# Swapping side chains on a nanobody against a DUF1127 protein

The starting design is a nanobody that rests its CDR1 and CDR2 loops against a largely helical DUF1127 domain-containing protein from Rhodobacterales.

Target sequence: MAYVSSDRVLHTGFAGVFATAVASVKAAMERRAEFTRTLRELENLTDRDLADLGVHRSQIVDIARQSAGYK

Starting nanobody: QVQLQESGGGLVQAGGSLRLSCAASGSPSIIYYGGWYRQAPGKEREFVAAINLGGSAKYADSVKGRFTISRDNAKNTVYLQMNSLKPEDTAVYYCAVIRGVSRIYDYWGQGTQVTVSS

The two are predicted to dock like this:
């Protein structure tokens, strides 16, 4: 529930800003978790496994970032 | 766990084109190998096309030169561009993904109907 406060303008604006900030933090946490899981999976593959996937070990960080939704 | 959302199927006249999409979601959503299979009524499911993480593709002989598989790693999505469609291409098309080279887990979509009329 949004905050109940004594100032309607601050209450409305504060509640909206707070909800937006919470959603942004959750999205960032989900991207980091996805990146970490994906990178760990790729790190556990052998160089031969990576070659069969068409990638080199030097690429796995960038691939994990891209798949998780980083720039 | 990975979930697959297929789209882009439908009814099209012979000679026409369709583009199928298969978006992976859930966690992790990365597609290590992506592919398309199809099943016409009364026939076994058959391979159509596959693409690895690095973008190398393979095709069934019956679709070479007409279909193109591609991927967008930022969207965790695999595409099948189908050109010069023939009535023989009529089938339910399934997206399939494989996680890791050990093939411990195969995941399939629900299927999308492609119907090519003359």
């Amino acid at each position: 529930m949004a905050y109940v406060s004594s100032d309607r303008v601050l209450h409305t604006g504060f509640a909206g800003v707070f909800a937006t900030a919470v959603a942004s933090v959750k999205a960032a946490m989900e991207r980091r978790a996805e990146f970490t899981r994906t990178l760990r999976e790729l790190e556990n593959l052998t160089d031969r496994d990576l070659a069969d996937l068409g990638v080199h070990r030097s690429q796995i960080v960038d691939i994990a970032r891209q798949s998780a939704g980083y720039k | 766990q990975v979930q697959l959302q297929e789209s882009g199927g439908g009814l099209v006249q012979a000679g026409g084109s369709l583009r199928l999409s298969c978006a992976a979601s859930g966690s992790p959503s990365i597609i290590y190998y992506g592919g398309w299979y199809r099943q016409a009524p009364g026939k076994e499911r058959e391979f159509v096309a596959a693409i690895n993480l690095g973008g190398s593709a393979k095709y069934a002989d019956s679709v070479k030169g007409r279909f193109t598989i591609s991927r967008d790693n930022a969207k965790n999505t695999v595409y099948l561009q189908m050109n010069s469609l023939k009535p023989e291409d009529t089938a339910v098309y399934y997206c399939a993904v494989i996680r890791g080279v050990s093939r411990i887990y195969d995941y399939w979509g629900q299927g999308t109907q492609v119907t090519v009329s003359s």

Residues are numbered sequentially along each chain, with no antibody numbering scheme. The binder's CDR1 runs from the target's charged Glu34, Arg37 and Glu41 onto a nonpolar patch that includes Leu42 and Leu53. CDR2 meets the target around Leu53, and framework residue Asn76 reaches the target's Ser67.

All structures here are predictions, and every gain or loss in binding is computed from them rather than measured. Each candidate is built on, and compared with, the best design so far, called the baseline.

## CDR1 against the helices

What happens if the binder's Ile30 is swapped to Asn?

Result: Computed binding goes down. Ile30 packs against the target's Thr38 and Ser67, whereas the Asn version finds no reliable placement. A polar amide is probably a poor substitute for hydrocarbon here.

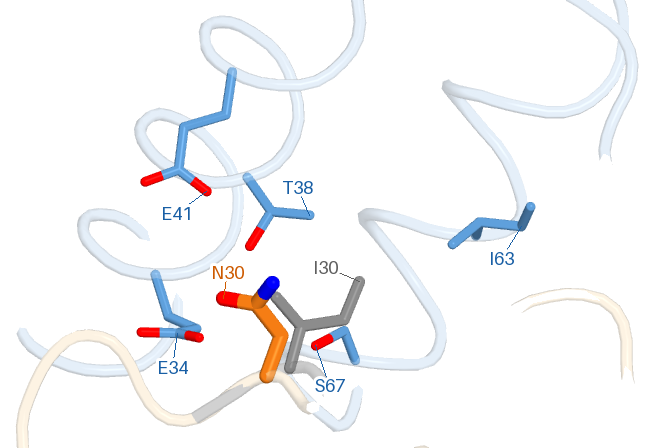
Ile30 to Asn near target Thr38 and Ser67, with the old side chain gray, the new one orange and target residues blue. Only one of the repeated predictions is pictured each time, with dashes for its possible hydrogen bonds; the text counts only contacts that most of the models share.

What about Ile30 to Leu?

Result: The calculation favors it, and this candidate becomes the baseline. Leu30 keeps the contacts with target Thr38 and Ser67 and adds Leu42 and Ile63. Leucine branches farther from the backbone than isoleucine, which may let it settle deeper among these residues. Elsewhere, binder Pro28 gains contact with target Arg37, while binder Asn52 loses a hydrogen bond to target Asp52's backbone.

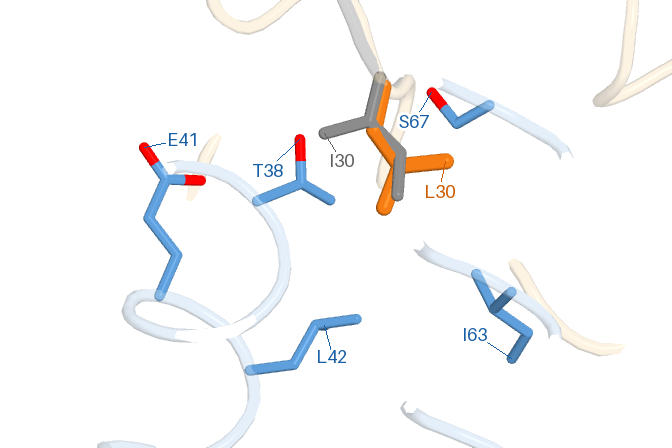
Ile30 to Leu, with target Thr38, Leu42, Ile63 and Ser67.

## The CDR3 loop

How does Ile104 to Thr fare?

Result: Computed binding is essentially unchanged, so Ile104 stays. Neither side chain touches the target consistently, which likely explains the indifference.

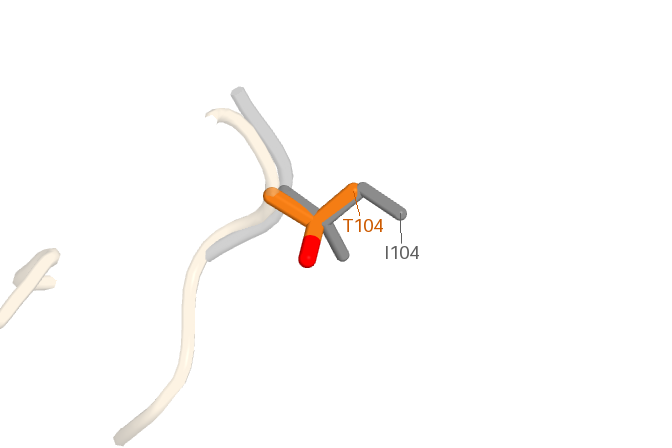
Ile104 to Thr, with no target residue close enough to draw.

And Arg99 to Asn, in the same loop?

Result: This swap is disfavored by the calculation. The binder's Arg99 forms a salt bridge with target Glu41. Asn, shorter and uncharged, makes no lasting contact in its place.

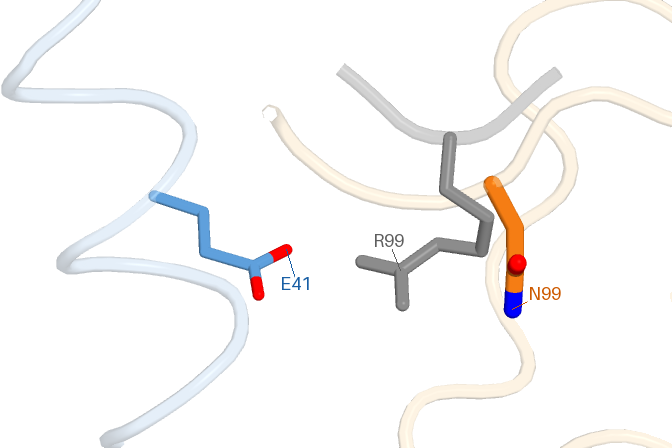
Arg99 to Asn beside target Glu41.

## CDR2 and the nonpolar patch

What does swapping the binder's Leu53 to Phe do?

Result: Computed binding falls sharply. This leucine forms a backbone-to-backbone hydrogen bond with the target's own Leu53 and nestles against target Leu53, Val55 and Ile63. With Phe, the complex cannot be modelled with confidence. The ring is nonpolar too, so its bulk or shape is the likely problem.

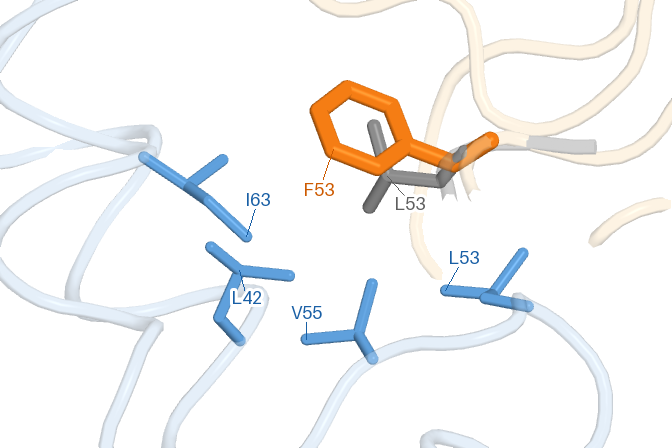
Binder Leu53 to Phe among target Leu42, Leu53, Val55 and Ile63.

## Along CDR1

How does the interface respond to Pro28 to Leu?

Result: The calculation disfavors it. Pro28 lies against target Arg37 and Glu41, while Leu28 holds no steady contact. Hydrogen bonds also disappear from binder Ser27 to target Glu34 and Arg37, and from Ser29's backbone to Glu34. Proline's rigid ring may hold these neighbors in position.

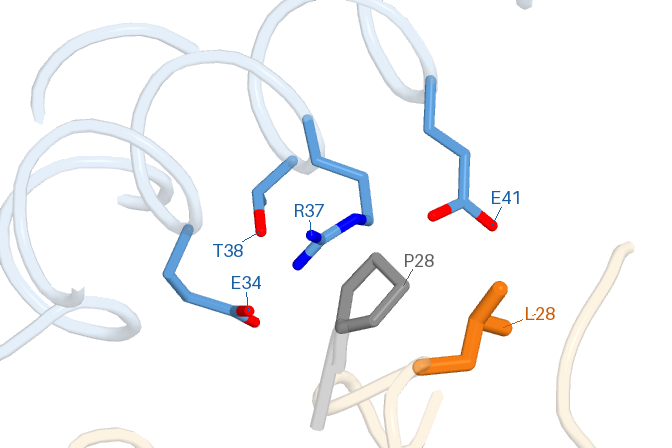
Pro28 to Leu near target Glu34, Arg37 and Glu41.

What if Leu30 is swapped to Phe?

Result: Computed binding drops steeply. Leucine's snug contact with target Thr38, Leu42, Ile63 and Ser67 gives way to an uncertain arrangement, suggesting too little room for an aromatic ring.

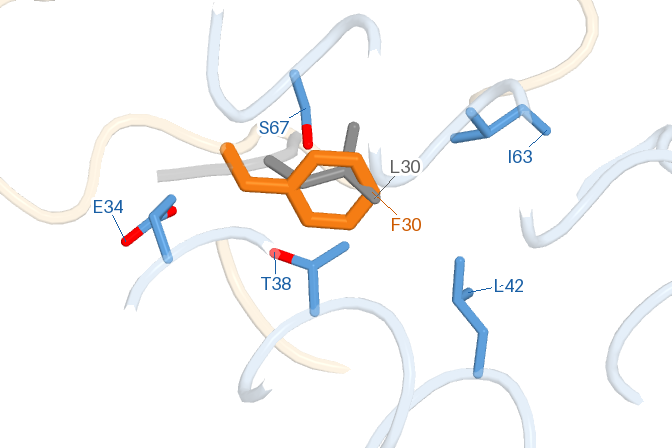
Leu30 to Phe among target Thr38, Leu42, Ile63 and Ser67.

What about a small polar side chain, Leu30 to Ser?

Result: It is strongly disfavored by the calculation, and no dependable binding position emerges. Serine presumably leaves the space beside target Leu42 and Ile63 unfilled.

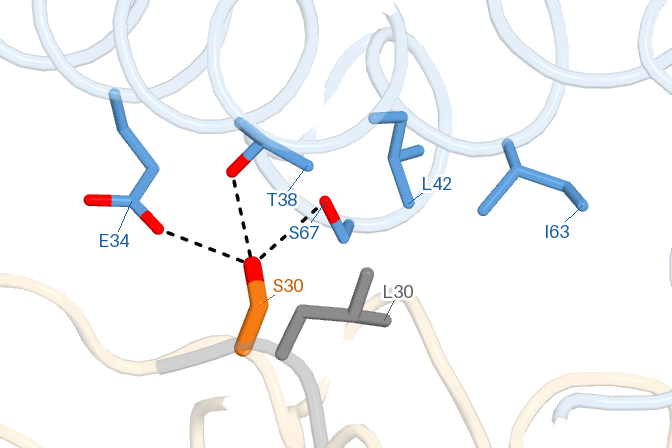
Leu30 to Ser, with target Thr38, Leu42, Ile63 and Ser67.

And a small nonpolar one, Leu30 to Val?

Result: Computed binding goes far down, again without a trustworthy model of the complex. Valine is only one carbon smaller than leucine or isoleucine, so this site appears to demand reach as well as nonpolar character. Leu30 stays.

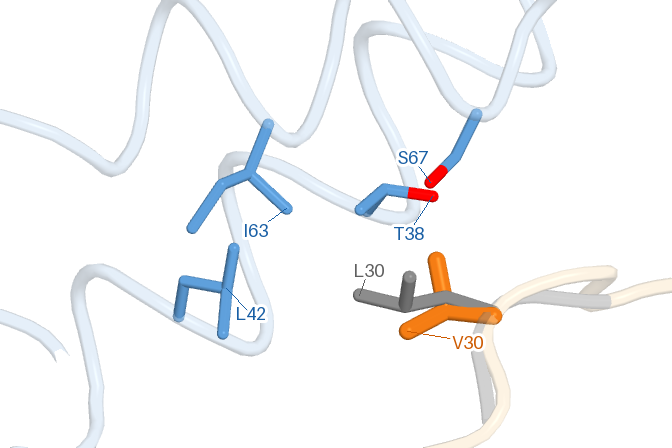
Leu30 to Val facing target Thr38, Leu42, Ile63 and Ser67.

What happens with Tyr32 to Thr and Tyr33 to Ile together?

Result: The pair is disfavored by the calculation. Both new residues still touch target Leu53. However, position 32 loses its hydrogen bond to target Glu41 and its packing against Leu42, and position 33 loses a hydrogen bond to target Asp52's backbone.

CDR3 loosens too: the salt bridges from binder Arg99 to Glu41 and from Arg103 to Asp52 go, as does Val101's contact with target Asp49. The cost cannot be assigned to either swap alone.

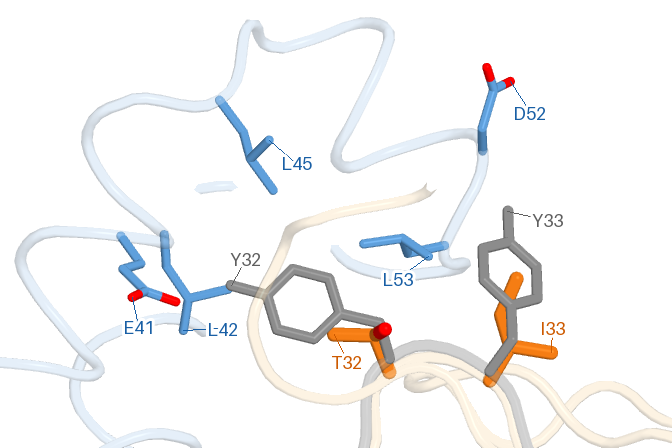
Tyr32 to Thr and Tyr33 to Ile, with target Glu41, Leu42, Asp52 and Leu53.

What does Tyr33 to Phe do on its own?

Result: Computed binding holds about level, and the baseline keeps Tyr33. Phe still rests on target Leu53 but lacks the hydroxyl that bonds to Asp52's backbone, while binder Asn76 picks up packing against target Ser67. That hydrogen bond seems dispensable.

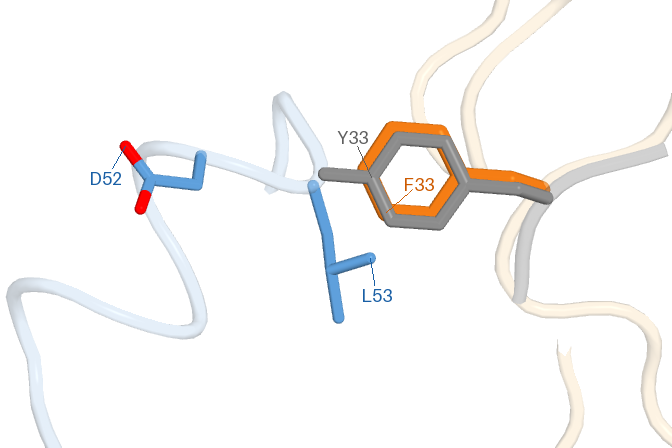
Tyr33 to Phe beside target Asp52 and Leu53.

## Around the target's Glu41 and Leu53

How does Arg99 to Ile compare?

Result: Computed binding declines. The salt bridge to target Glu41 is gone, and Ile99 makes no stable contact. Binder Ser29 and Asn73 gain hydrogen bonds to target Glu41 and Gln66 respectively, and Tyr32 reaches target Leu45, but Ser27 and Ser29's backbone lose their bonds at the Glu34 and Arg37 edge. With both Asn and Ile disfavored, arginine's long, positive side chain probably matters.

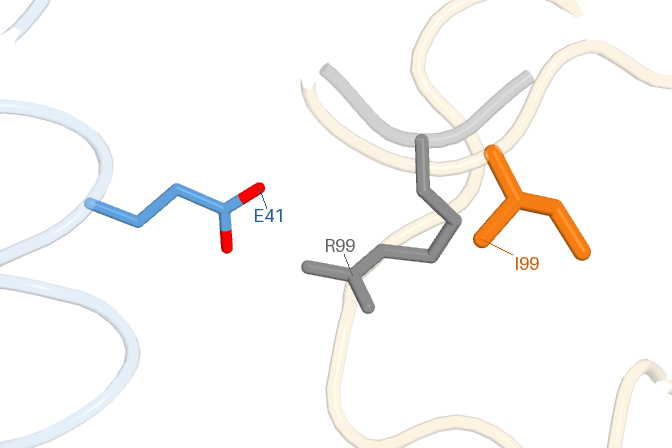
Arg99 to Ile beside target Glu41.

What about the binder's Leu53 to Asn combined with Arg103 to Tyr?

Result: The calculation strongly disfavors the combination and gives no convincing complex. The swaps remove both the leucine that sits on target Leu53, Val55 and Ile63 and the arginine that pairs with target Asp52. A polar group on that nonpolar patch is a plausible cause, but the two effects are not separated.

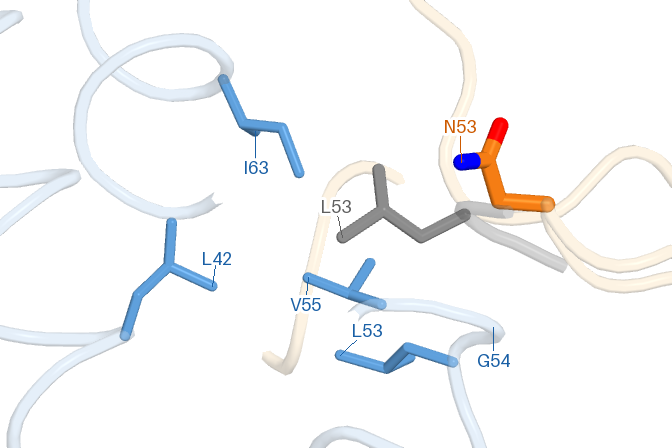
Binder Leu53 to Asn near target Leu53, Val55 and Ile63.

What if the binder's Gly54 is swapped to Leu?

Result: Computed binding plunges. Gly54 makes a backbone-to-backbone hydrogen bond with target Leu53, and the Leu version has no clear placement. Such a close approach may need glycine's flexibility and lack of a side chain.

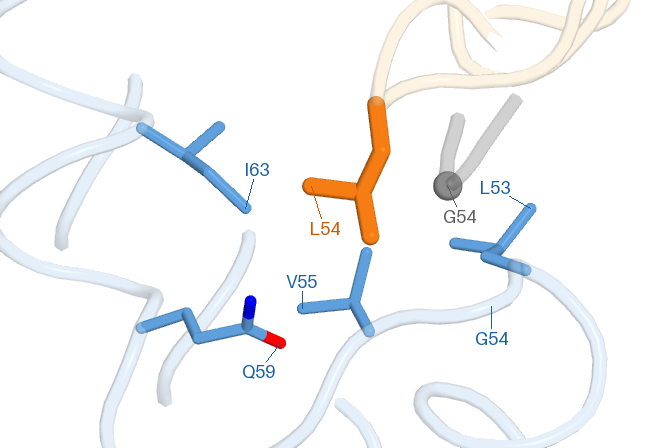
Binder Gly54 to Leu near target Leu53, Gly54 and Val55.

How does Tyr33 to Arg fare alongside Ile98 to Glu in CDR3?

Result: Computed binding rises sharply, and both swaps enter the baseline. Like the tyrosine, Arg33 packs on target Leu53 and hydrogen bonds to Asp52's backbone. Position 98 has no consistent target contact before or after, though binder Val101 now reaches target Leu53.

These small contact changes do not explain so large a gain. A positive charge may suit the region near target Asp49 and Asp52, or Glu98 may help shape CDR3, but neither swap is tested alone.

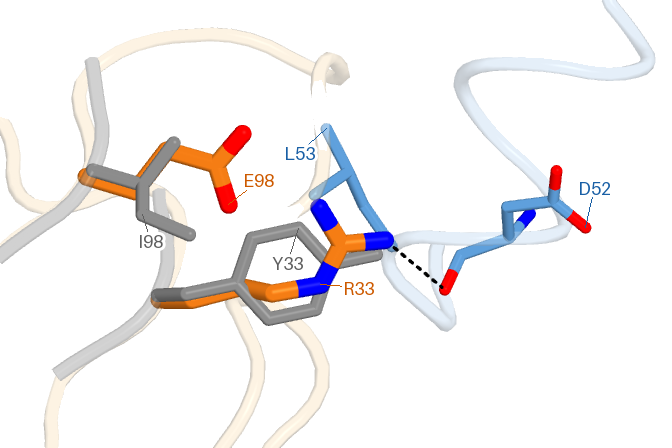
Tyr33 to Arg and Ile98 to Glu, with target Asp52 and Leu53.

## The charged edge

What does Ser27 to Tyr do in CDR1?

Result: Computed binding goes down, so Ser27 stays. The serine hydrogen bonds to target Glu34 and Arg37, whereas tyrosine only leans on Arg37. Its hydroxyl probably sits too far from the backbone to serve the same partners.

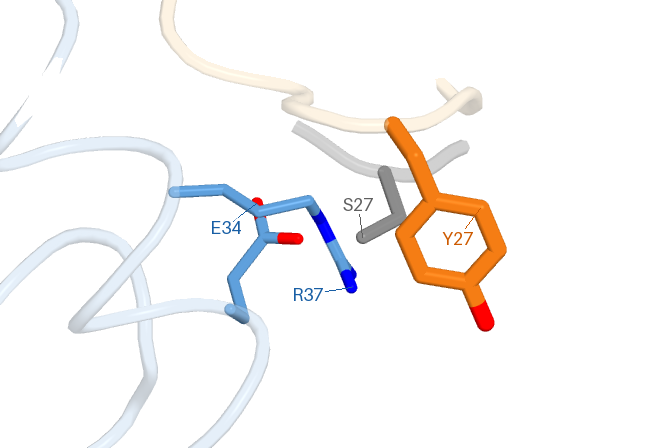
Ser27 to Tyr beside target Glu34 and Arg37.

## What this target wants

The best design carries Ile30 to Leu, Tyr33 to Arg and Ile98 to Glu. The calculation strongly favors it over the start, although its predicted interface is only moderately confident.

Final nanobody: QVQLQESGGGLVQAGGSLRLSCAASGSPSLIYRGGWYRQAPGKEREFVAAINLGGSAKYADSVKGRFTISRDNAKNTVYLQMNSLKPEDTAVYYCAVERGVSRIYDYWGQGTQVTVSS

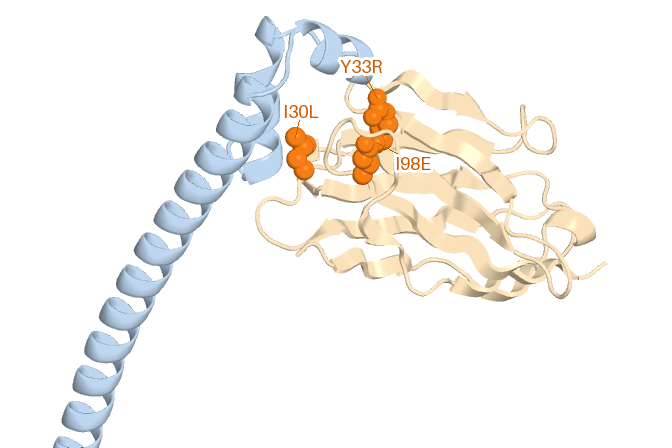
The final complex, with the target pale blue, the binder pale orange and the changed side chains as orange spheres.

The predictions favor a closely fitted nonpolar center. Binder Leu30 sits among target Thr38, Leu42, Ile63 and Ser67, and binder Leu53 covers target Leu53, Val55 and Ile63. Next door, binder Gly54 bonds to the target's backbone.

Around that center, they favor a small hydrogen-bonding Ser27 and a rigid Pro28 by target Glu34 and Arg37, and a positive Arg99 opposite Glu41. Tyr32 links target Glu41 to the nonpolar patch, though it is never swapped alone. Arg33 and Glu98 are favored as a pair, while position 104 accepts Thr as readily as Ile.

The predictions argue against aromatic rings at binder positions 27, 30 and 53, smaller or polar residues at 30, leucine at 28 or 54, and uncharged replacements for Arg99.